# Nanobody variants against an ankyrin repeat domain-containing protein from Nonomuraea

The target was an ankyrin repeat domain-containing protein from Nonomuraea: MRHPGPFGFLLEGWEDRSVWGWDEGTGSWWAQLWRNDLPDDPVADAPHVGIGPLYGQHVSAVSGLVPLIAVATGETPDHIDQLLAEGMR

The starting nanobody, numbered sequentially along its chain, was: EVQLVESGGGLVKPGGSLRLSCAASGRTFDIYMYAWFRQAPGKEREFVSAINRRGRTKYADSVKGRFTISRDNAKNSLYLQMNSLRAEDTAVYYCAAQLRTSSSYDDIGKIYWGQGTLVTVSS

In silico complex, binder last:
């Protein structure tokens, strides 16, 4: 299976609408993550954590998302790797 | 669900200027973040610039100081002002839109692409 998705990202403190996936046009992975403790502002133009092509980042492998998400969330890379694997199931 | 149509490409001499436009139709323009990408022959699409709803911008290092991205929500349009053009700026330029995640939409996170407009910078 080449690149199904979008996939879930279930981390305590982050909204269930937090997702990640693949873009065929750039050959890049992306993520959009939303925090529970920030107000839902429909005027806001971006997720609380945005990763991928429109943020100027090219991520050719899922493993490249791990350090980016870990830095952005404050989680360990091992925990993020587990969460991404769980979201793909 | 959103359609994007680029225009404004053409032939220009090095040092010249062009302004590209991207007209969006379909869903409401203001729920997307927007970007410009370009693709030279035989190369992968490369990021040029992005703009969010509040006007915050990001630029590739190769275009900083020469290119300016802007959006006009009233006209459902995205723009790229290109100054001090160089031969290496020759490419097909694409606009892109990515929907913010929302529980109400089944195209969450999908990136929509226009068909491109050719910019040729040549003596």
């Amino acid at each position: 299976m080449r690149h199904p998705g979008p996939f879930g990202f279930l981390l305590e403190g982050w909204e269930d609408r937090s997702v990640w996936g693949w873009d065929e046009g750039t050959g890049s992975w992306w993520a959009q993550l939303w925090r529970n403790d920030l107000p839902d502002d429909p005027v806001a133009d971006a997720p609380h954590v945005g990763i991928g092509p429109l943020y100027g980042q090219h991520v050719s492998a899922v493993s490249g998302l791990v350090p980016l998400i870990a830095v952005a969330t404050g989680e360990t890379p091992d925990h993020i790797d587990q969460l991404l694997a769980e979201g793909m199931r | 669900e959103v359609q994007l149509v680029e225009s404004g490409g053409g032939l220009v001499k090095p040092g010249g200027s062009l302004r590209l436009s991207c007209a969006a139709s379909g869903r409401t323009f203001d729920i997307y973040m927007y970007a410009w990408f370009r693709q030279a022959p035989g190369k992968e699409r490369e990021f040029v610039s992005a703009i969010n709803r509040r006007g915050r911008t990001k630029y590739a290092d190769s275009v900083k100081g020469r290119f300016t991205i802007s959006r006009d929500n009233a006209k459902n349009s995205l723009y790229l002002q290109m100054n001090s053009l160089r031969a290496e700026d020759t490419a097909v330029y694409y606009c892109a839109a990515q929907l913010r995640t929302s529980s109400s939409y089944d195209d969450i996170g999908k990136i929509y692409w226009g068909q491109g407009t050719l910019v040729t910078v040549s003596s």

All structures and effects on binding described here were inferred by computation, and none was measured.

## CDR2, CDR3 and the surface around target L54

The first variant combined R53→F and R54→K in CDR2 with G109→W in CDR3, and it came out behind the starting design in the prediction. Binder R53 had hydrogen-bonded to the backbone of target P42 and lain against target D45, while binder R54 and G109 had only grazed the target. The variant could not be placed reliably. Losing an arginine beside an acidic loop or adding bulk at a glycine could each have been responsible. The starting design remained the template, the running best on which each new swap was made.

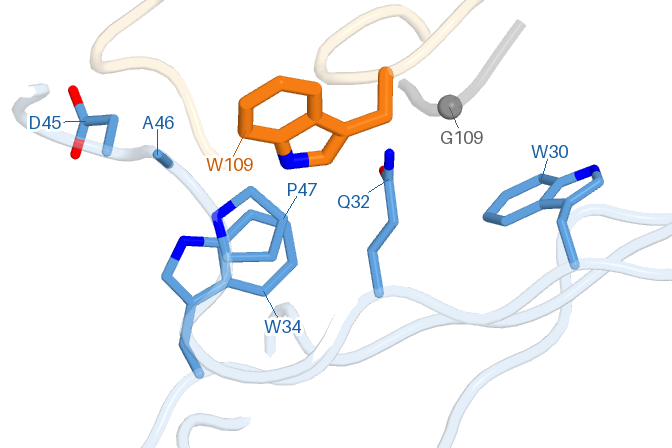
The binder's G109→W swap near target W30, Q32 and W34, with the old residue in gray, the new side chain in orange and target residues in blue. Only one of the repeated predictions is pictured each time, with dashes for its possible hydrogen bonds; the text counts only contacts that most of the models share.

The CDR3 swap I111→A was predicted to diminish binding sharply. The isoleucine had rested against target D23, on a strand, and P53 and L54, on a loop. With alanine, no dependable bound arrangement emerged, suggesting that a methyl group was too small to cover this largely nonpolar patch.

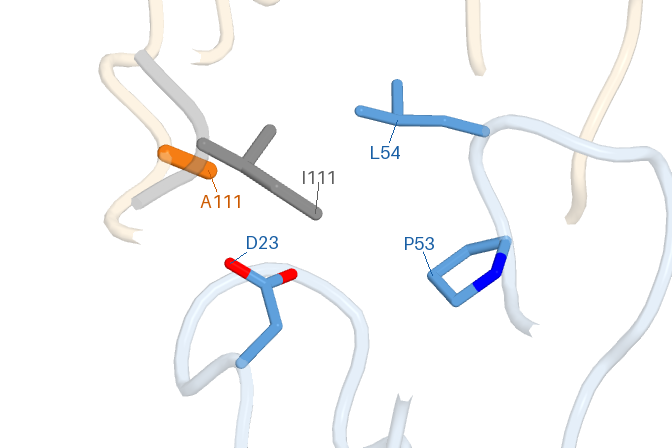
The binder's I111→A swap beside target D23, P53 and L54.

With I111→P, the modelled interface also deteriorated severely, and the binder's position became uncertain. Proline is nonpolar, but its ring folds back onto the main chain, restricting it and removing an amide hydrogen. It probably could not reproduce the isoleucine's reach toward target P53 and L54.

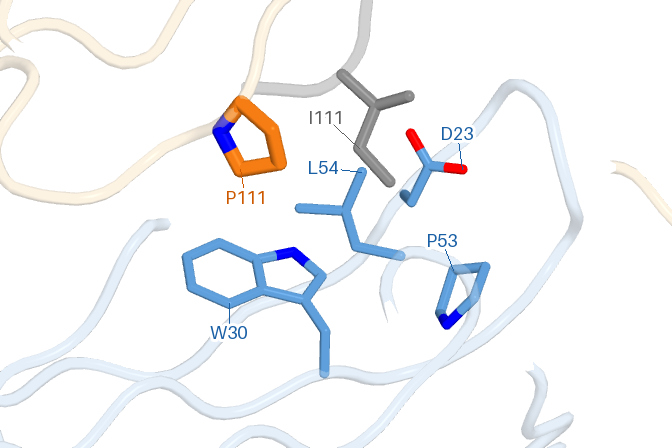
The binder's I111→P swap with target D23, W30, P53 and L54.

Near the start of CDR3, Q98→F came out behind the template in the prediction. The glutamine had leaned on target L54, whereas the phenylalanine variant had no well-defined placement. An aromatic ring might seem a natural partner for leucine, but it may have been too bulky here.

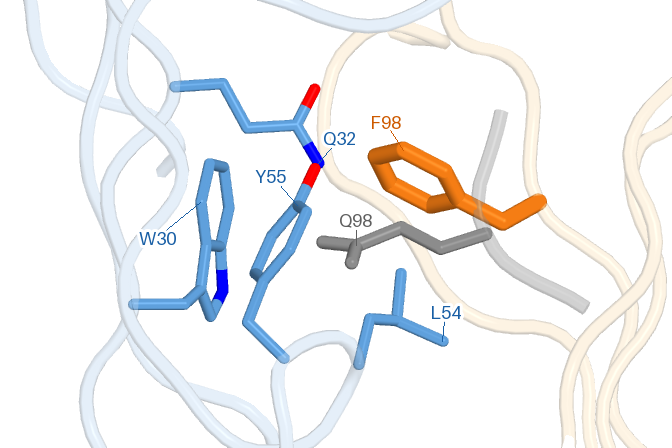
The binder's Q98→F swap among target W30, Q32, L54 and Y55.

At the same position, Q98→D was predicted to diminish binding greatly. No trustworthy complex was obtained. Aspartate is shorter than glutamine and charged, so it may have given up the contact with target L54 while bringing a carboxylate into nonpolar surroundings.

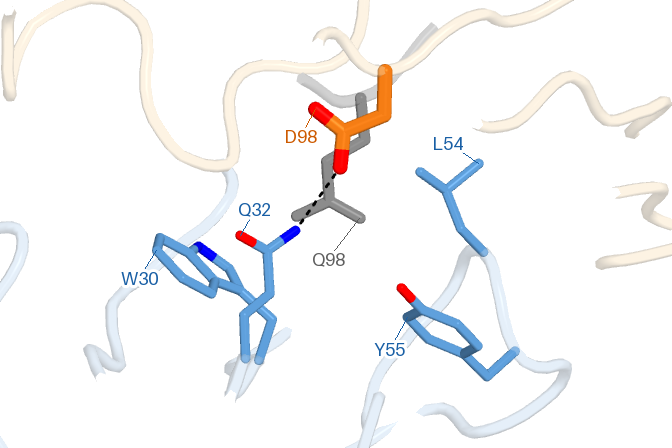
The binder's Q98→D swap among target W30, Q32, L54 and Y55.

When A50→V in CDR2 was joined with R100→Q and I111→Y in CDR3, the modelled interface deteriorated. In the template, binder A50 only brushed target L54, binder R100 hydrogen-bonded to the backbone of target A44 and lay against D45, and binder I111 covered target D23, P53 and L54. The variant's contacts could not be assigned with confidence, nor the loss attributed to any one swap.

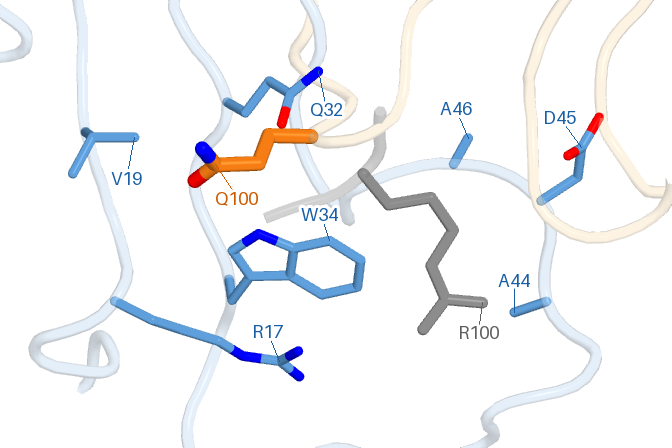
The binder's R100→Q swap, superimposed on the template's pose, near target W34, A44 and D45.

The Q98→L variant fell far behind in the prediction. Where glutamine had touched target L54, leucine left the binder without a settled position. Since aromatic, acidic and aliphatic replacements had all fared worse, the site seemed to prefer glutamine's shape or neutral amide, although its contact with L54 did not explain why.

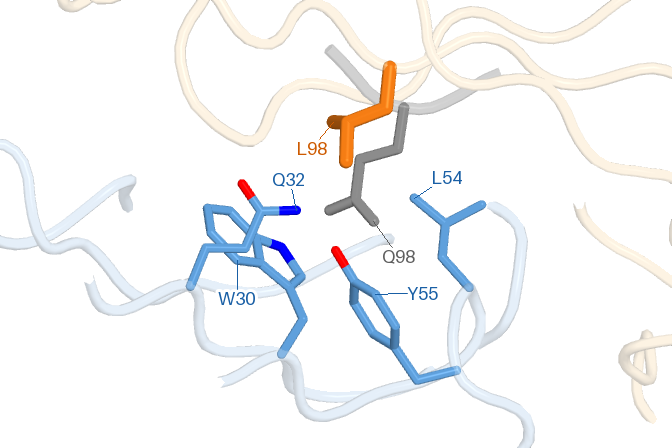
The binder's Q98→L swap among target W30, Q32, L54 and Y55.

Made alone, I111→Y was predicted to diminish binding severely. The packing against target D23, P53 and L54 gave way to an unreliable model. Together with the alanine and proline results, this suggested a closely fitted site in which a large ring was no substitute for a branched aliphatic chain.

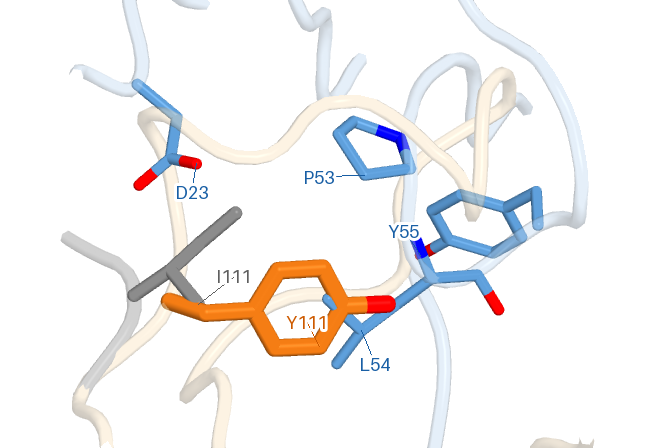
The binder's I111→Y swap, superimposed on the template's pose, with target D23, P53, L54 and Y55.

## The CDRs and the target loop from D41 to P47

The CDR2 swap N52→S left predicted binding essentially unchanged. Asparagine had rested against target D45, and serine formed a hydrogen bond to that residue instead. One small polar side chain apparently served as well as the other, and the template kept N52.

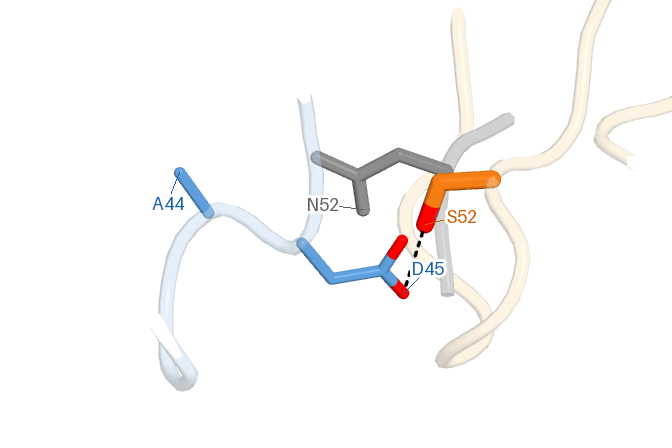
The binder's N52→S swap beside target A44 and D45.

A variant carrying F29→S in CDR1 with D106→E and I108→R in CDR3 came out far ahead in the prediction and became the template. Binder positions 29 and 106 made no persistent target contact before or after, and R108 lay against target V19 as the isoleucine had. The contacts changed elsewhere: binder Y32 now met target A46 and P47 and hydrogen-bonded to target Y55, while binder N52 lost its contact with target D45. The swaps may have let CDR1 settle differently, but their individual contributions were not separated.

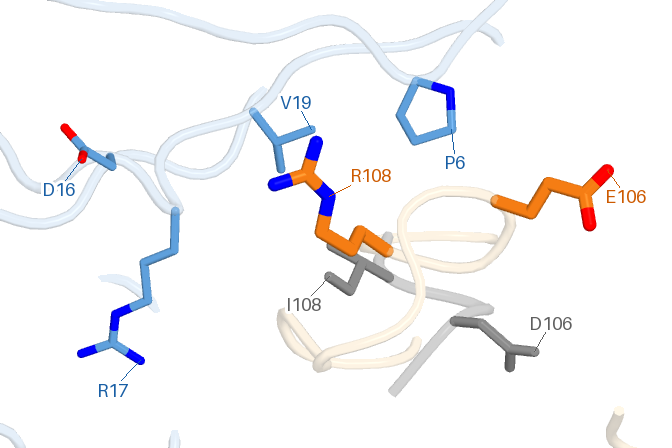
The binder's I108→R and D106→E swaps with target P6, D16, R17 and V19.

The modelled interface deteriorated when Y32→R, R54→A and I111→V were made together on this template. Binder R32 hydrogen-bonded to target Q32 and the backbone of D45, but lacked the tyrosine's bond to target Y55. Binder R54 had formed a salt bridge with target D41 and touched V43 and A44, of which alanine reached only A44. The shorter V111 scarcely reached target D23 and L54, and binder W113 lost its hydrogen bond to D23. Any of these losses could have outweighed the new bonds.

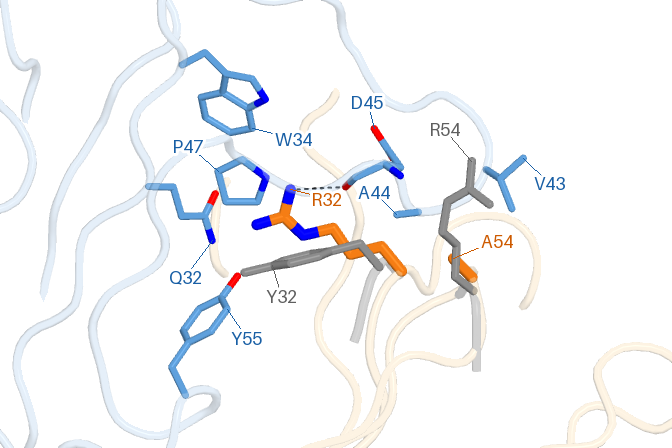
The binder's Y32→R and R54→A swaps near target Q32, V43, A44, D45, P47 and Y55.

The single CDR1 swap Y34→M was predicted to boost binding and was carried forward. Both side chains made only glancing contact with target L54, but binder Y32 gained packing against target Q32. The benefit was therefore probably indirect, perhaps because the slimmer, flexible methionine gave neighbouring residues room to adjust.

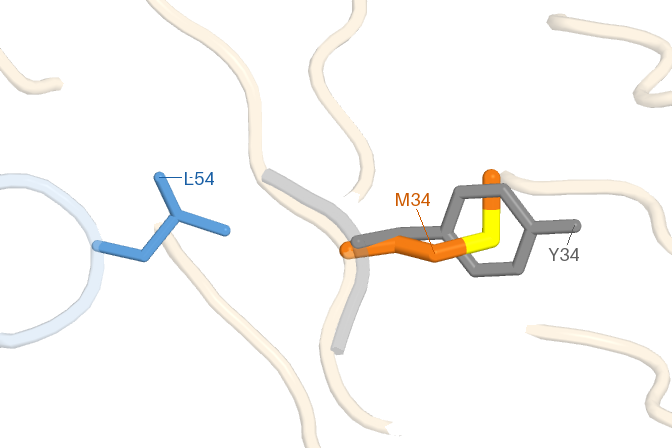
The binder's Y34→M swap beside target L54.

Also in CDR1, Y32→I finished level with the template in the prediction and was not retained. Tyrosine had touched target Q32, D45, A46 and P47 and hydrogen-bonded to Y55, whereas isoleucine kept only P47. Gains elsewhere may have compensated, as binder T101 met target W30 and hydrogen-bonded to target Q32, and binder A96 reached target L54. Despite its broad contacts, the tyrosine appeared replaceable.

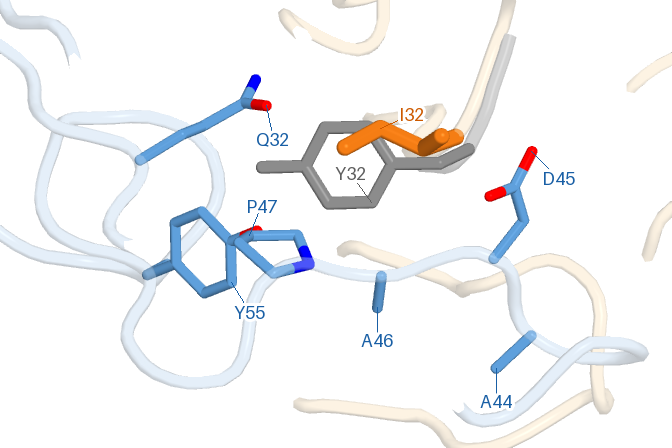
The binder's Y32→I swap with target Q32, D45, A46, P47 and Y55.

## CDR3 along the target's strands and adjoining loops

With I111→D, the modelled interface deteriorated drastically. The isoleucine had still covered target D23, P53 and L54, and the aspartate variant found no convincing placement. A carboxylate there would be expected to repel target D23 and to pair poorly with the nonpolar proline and leucine.

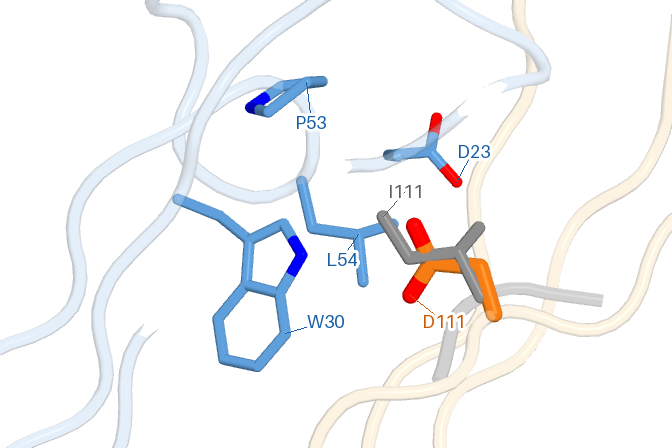
The binder's I111→D swap with target D23, W30, P53 and L54.

The S102→T variant came out ahead in the prediction and became the template. Serine had only skimmed target R17, whereas threonine packed against both R17 and W34 of the target. Next to it, binder T101 gained contact with target W30 and a hydrogen bond to target Q32. Threonine keeps the hydroxyl and adds a methyl group, which plausibly supplied packing surface and steadied this stretch of CDR3.

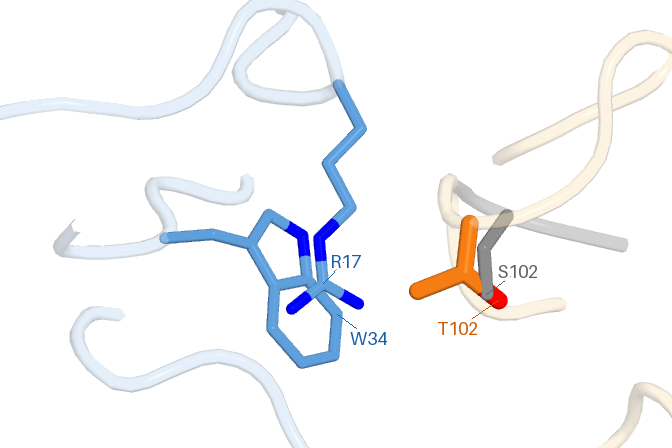
The binder's S102→T swap beside target R17 and W34.

Further along CDR3, R108→W was predicted to diminish binding, so the template kept its arginine. Both residues lay against target P6. With tryptophan, however, binder T101 lost its packing on target W30 and Q32 and a hydrogen bond to Q32. The bulky ring may have shifted the loop, and new contacts, including binder R100 against target W34 and a backbone hydrogen bond from binder T101 to target R17, apparently did not make up the difference.

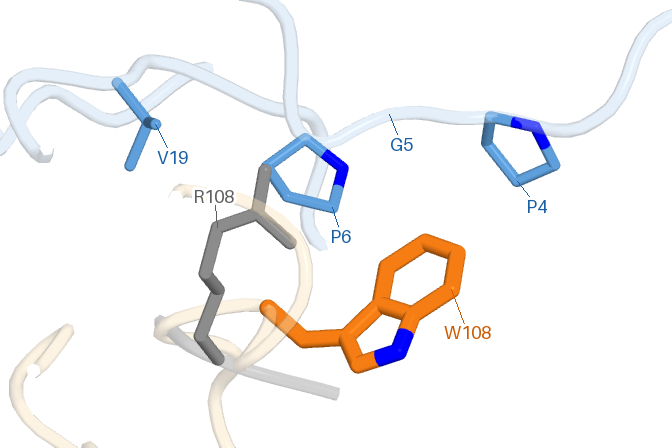
The binder's R108→W swap with target P4, G5, P6 and V19.

## The interface as a whole

The best design carried F29→S, Y34→M, S102→T, D106→E and I108→R. It came out far ahead of the starting nanobody in the prediction, with a confidently modelled interface.

Its sequence was: EVQLVESGGGLVKPGGSLRLSCAASGRTSDIYMMAWFRQAPGKEREFVSAINRRGRTKYADSVKGRFTISRDNAKNSLYLQMNSLRAEDTAVYYCAAQLRTTSSYEDRGKIYWGQGTLVTVSS

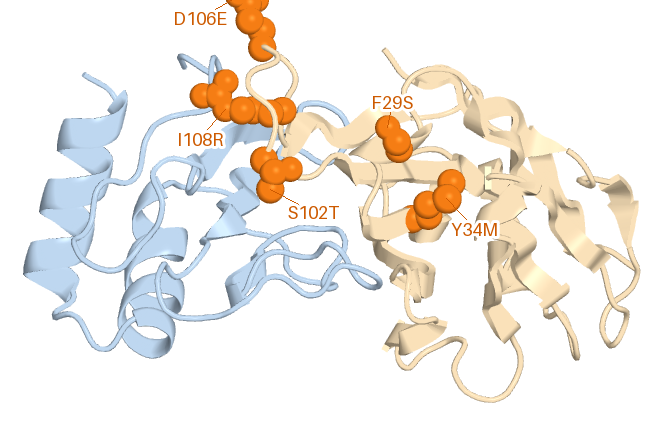
The whole final complex, with the target in pale blue, the binder in pale orange and the side chains that differ from the start as orange spheres.

The predictions favored a binder that surrounded target L54 with nonpolar side chains, supplied by M33, A35, F37, F47 and I111, while binder W113 hydrogen-bonded to target D23. Of these, only position 111 was varied, and isoleucine was strongly preferred to alanine, proline, tyrosine and aspartate. Glutamine at binder position 98 was likewise preferred to phenylalanine, leucine and aspartate, although it was not among the final design's steady contacts.

At the target's acidic loop, the favored design presented arginines, with binder R54 forming a salt bridge to target D41, and binder R53 and R100 to target D45. Variants that replaced them fell behind, though always alongside other swaps. In CDR3, the predictions favored threonine at 102 against target R17 and W34, with binder T101 held against target W30 and Q32, and arginine over tryptophan at 108.

Binder position 32 tolerated isoleucine and position 52 tolerated serine, while methionine was preferred to tyrosine at 34 despite hardly touching the target. The changes the predictions most clearly disfavored were departures from the size and polarity of binder Q98 and I111, beside target L54.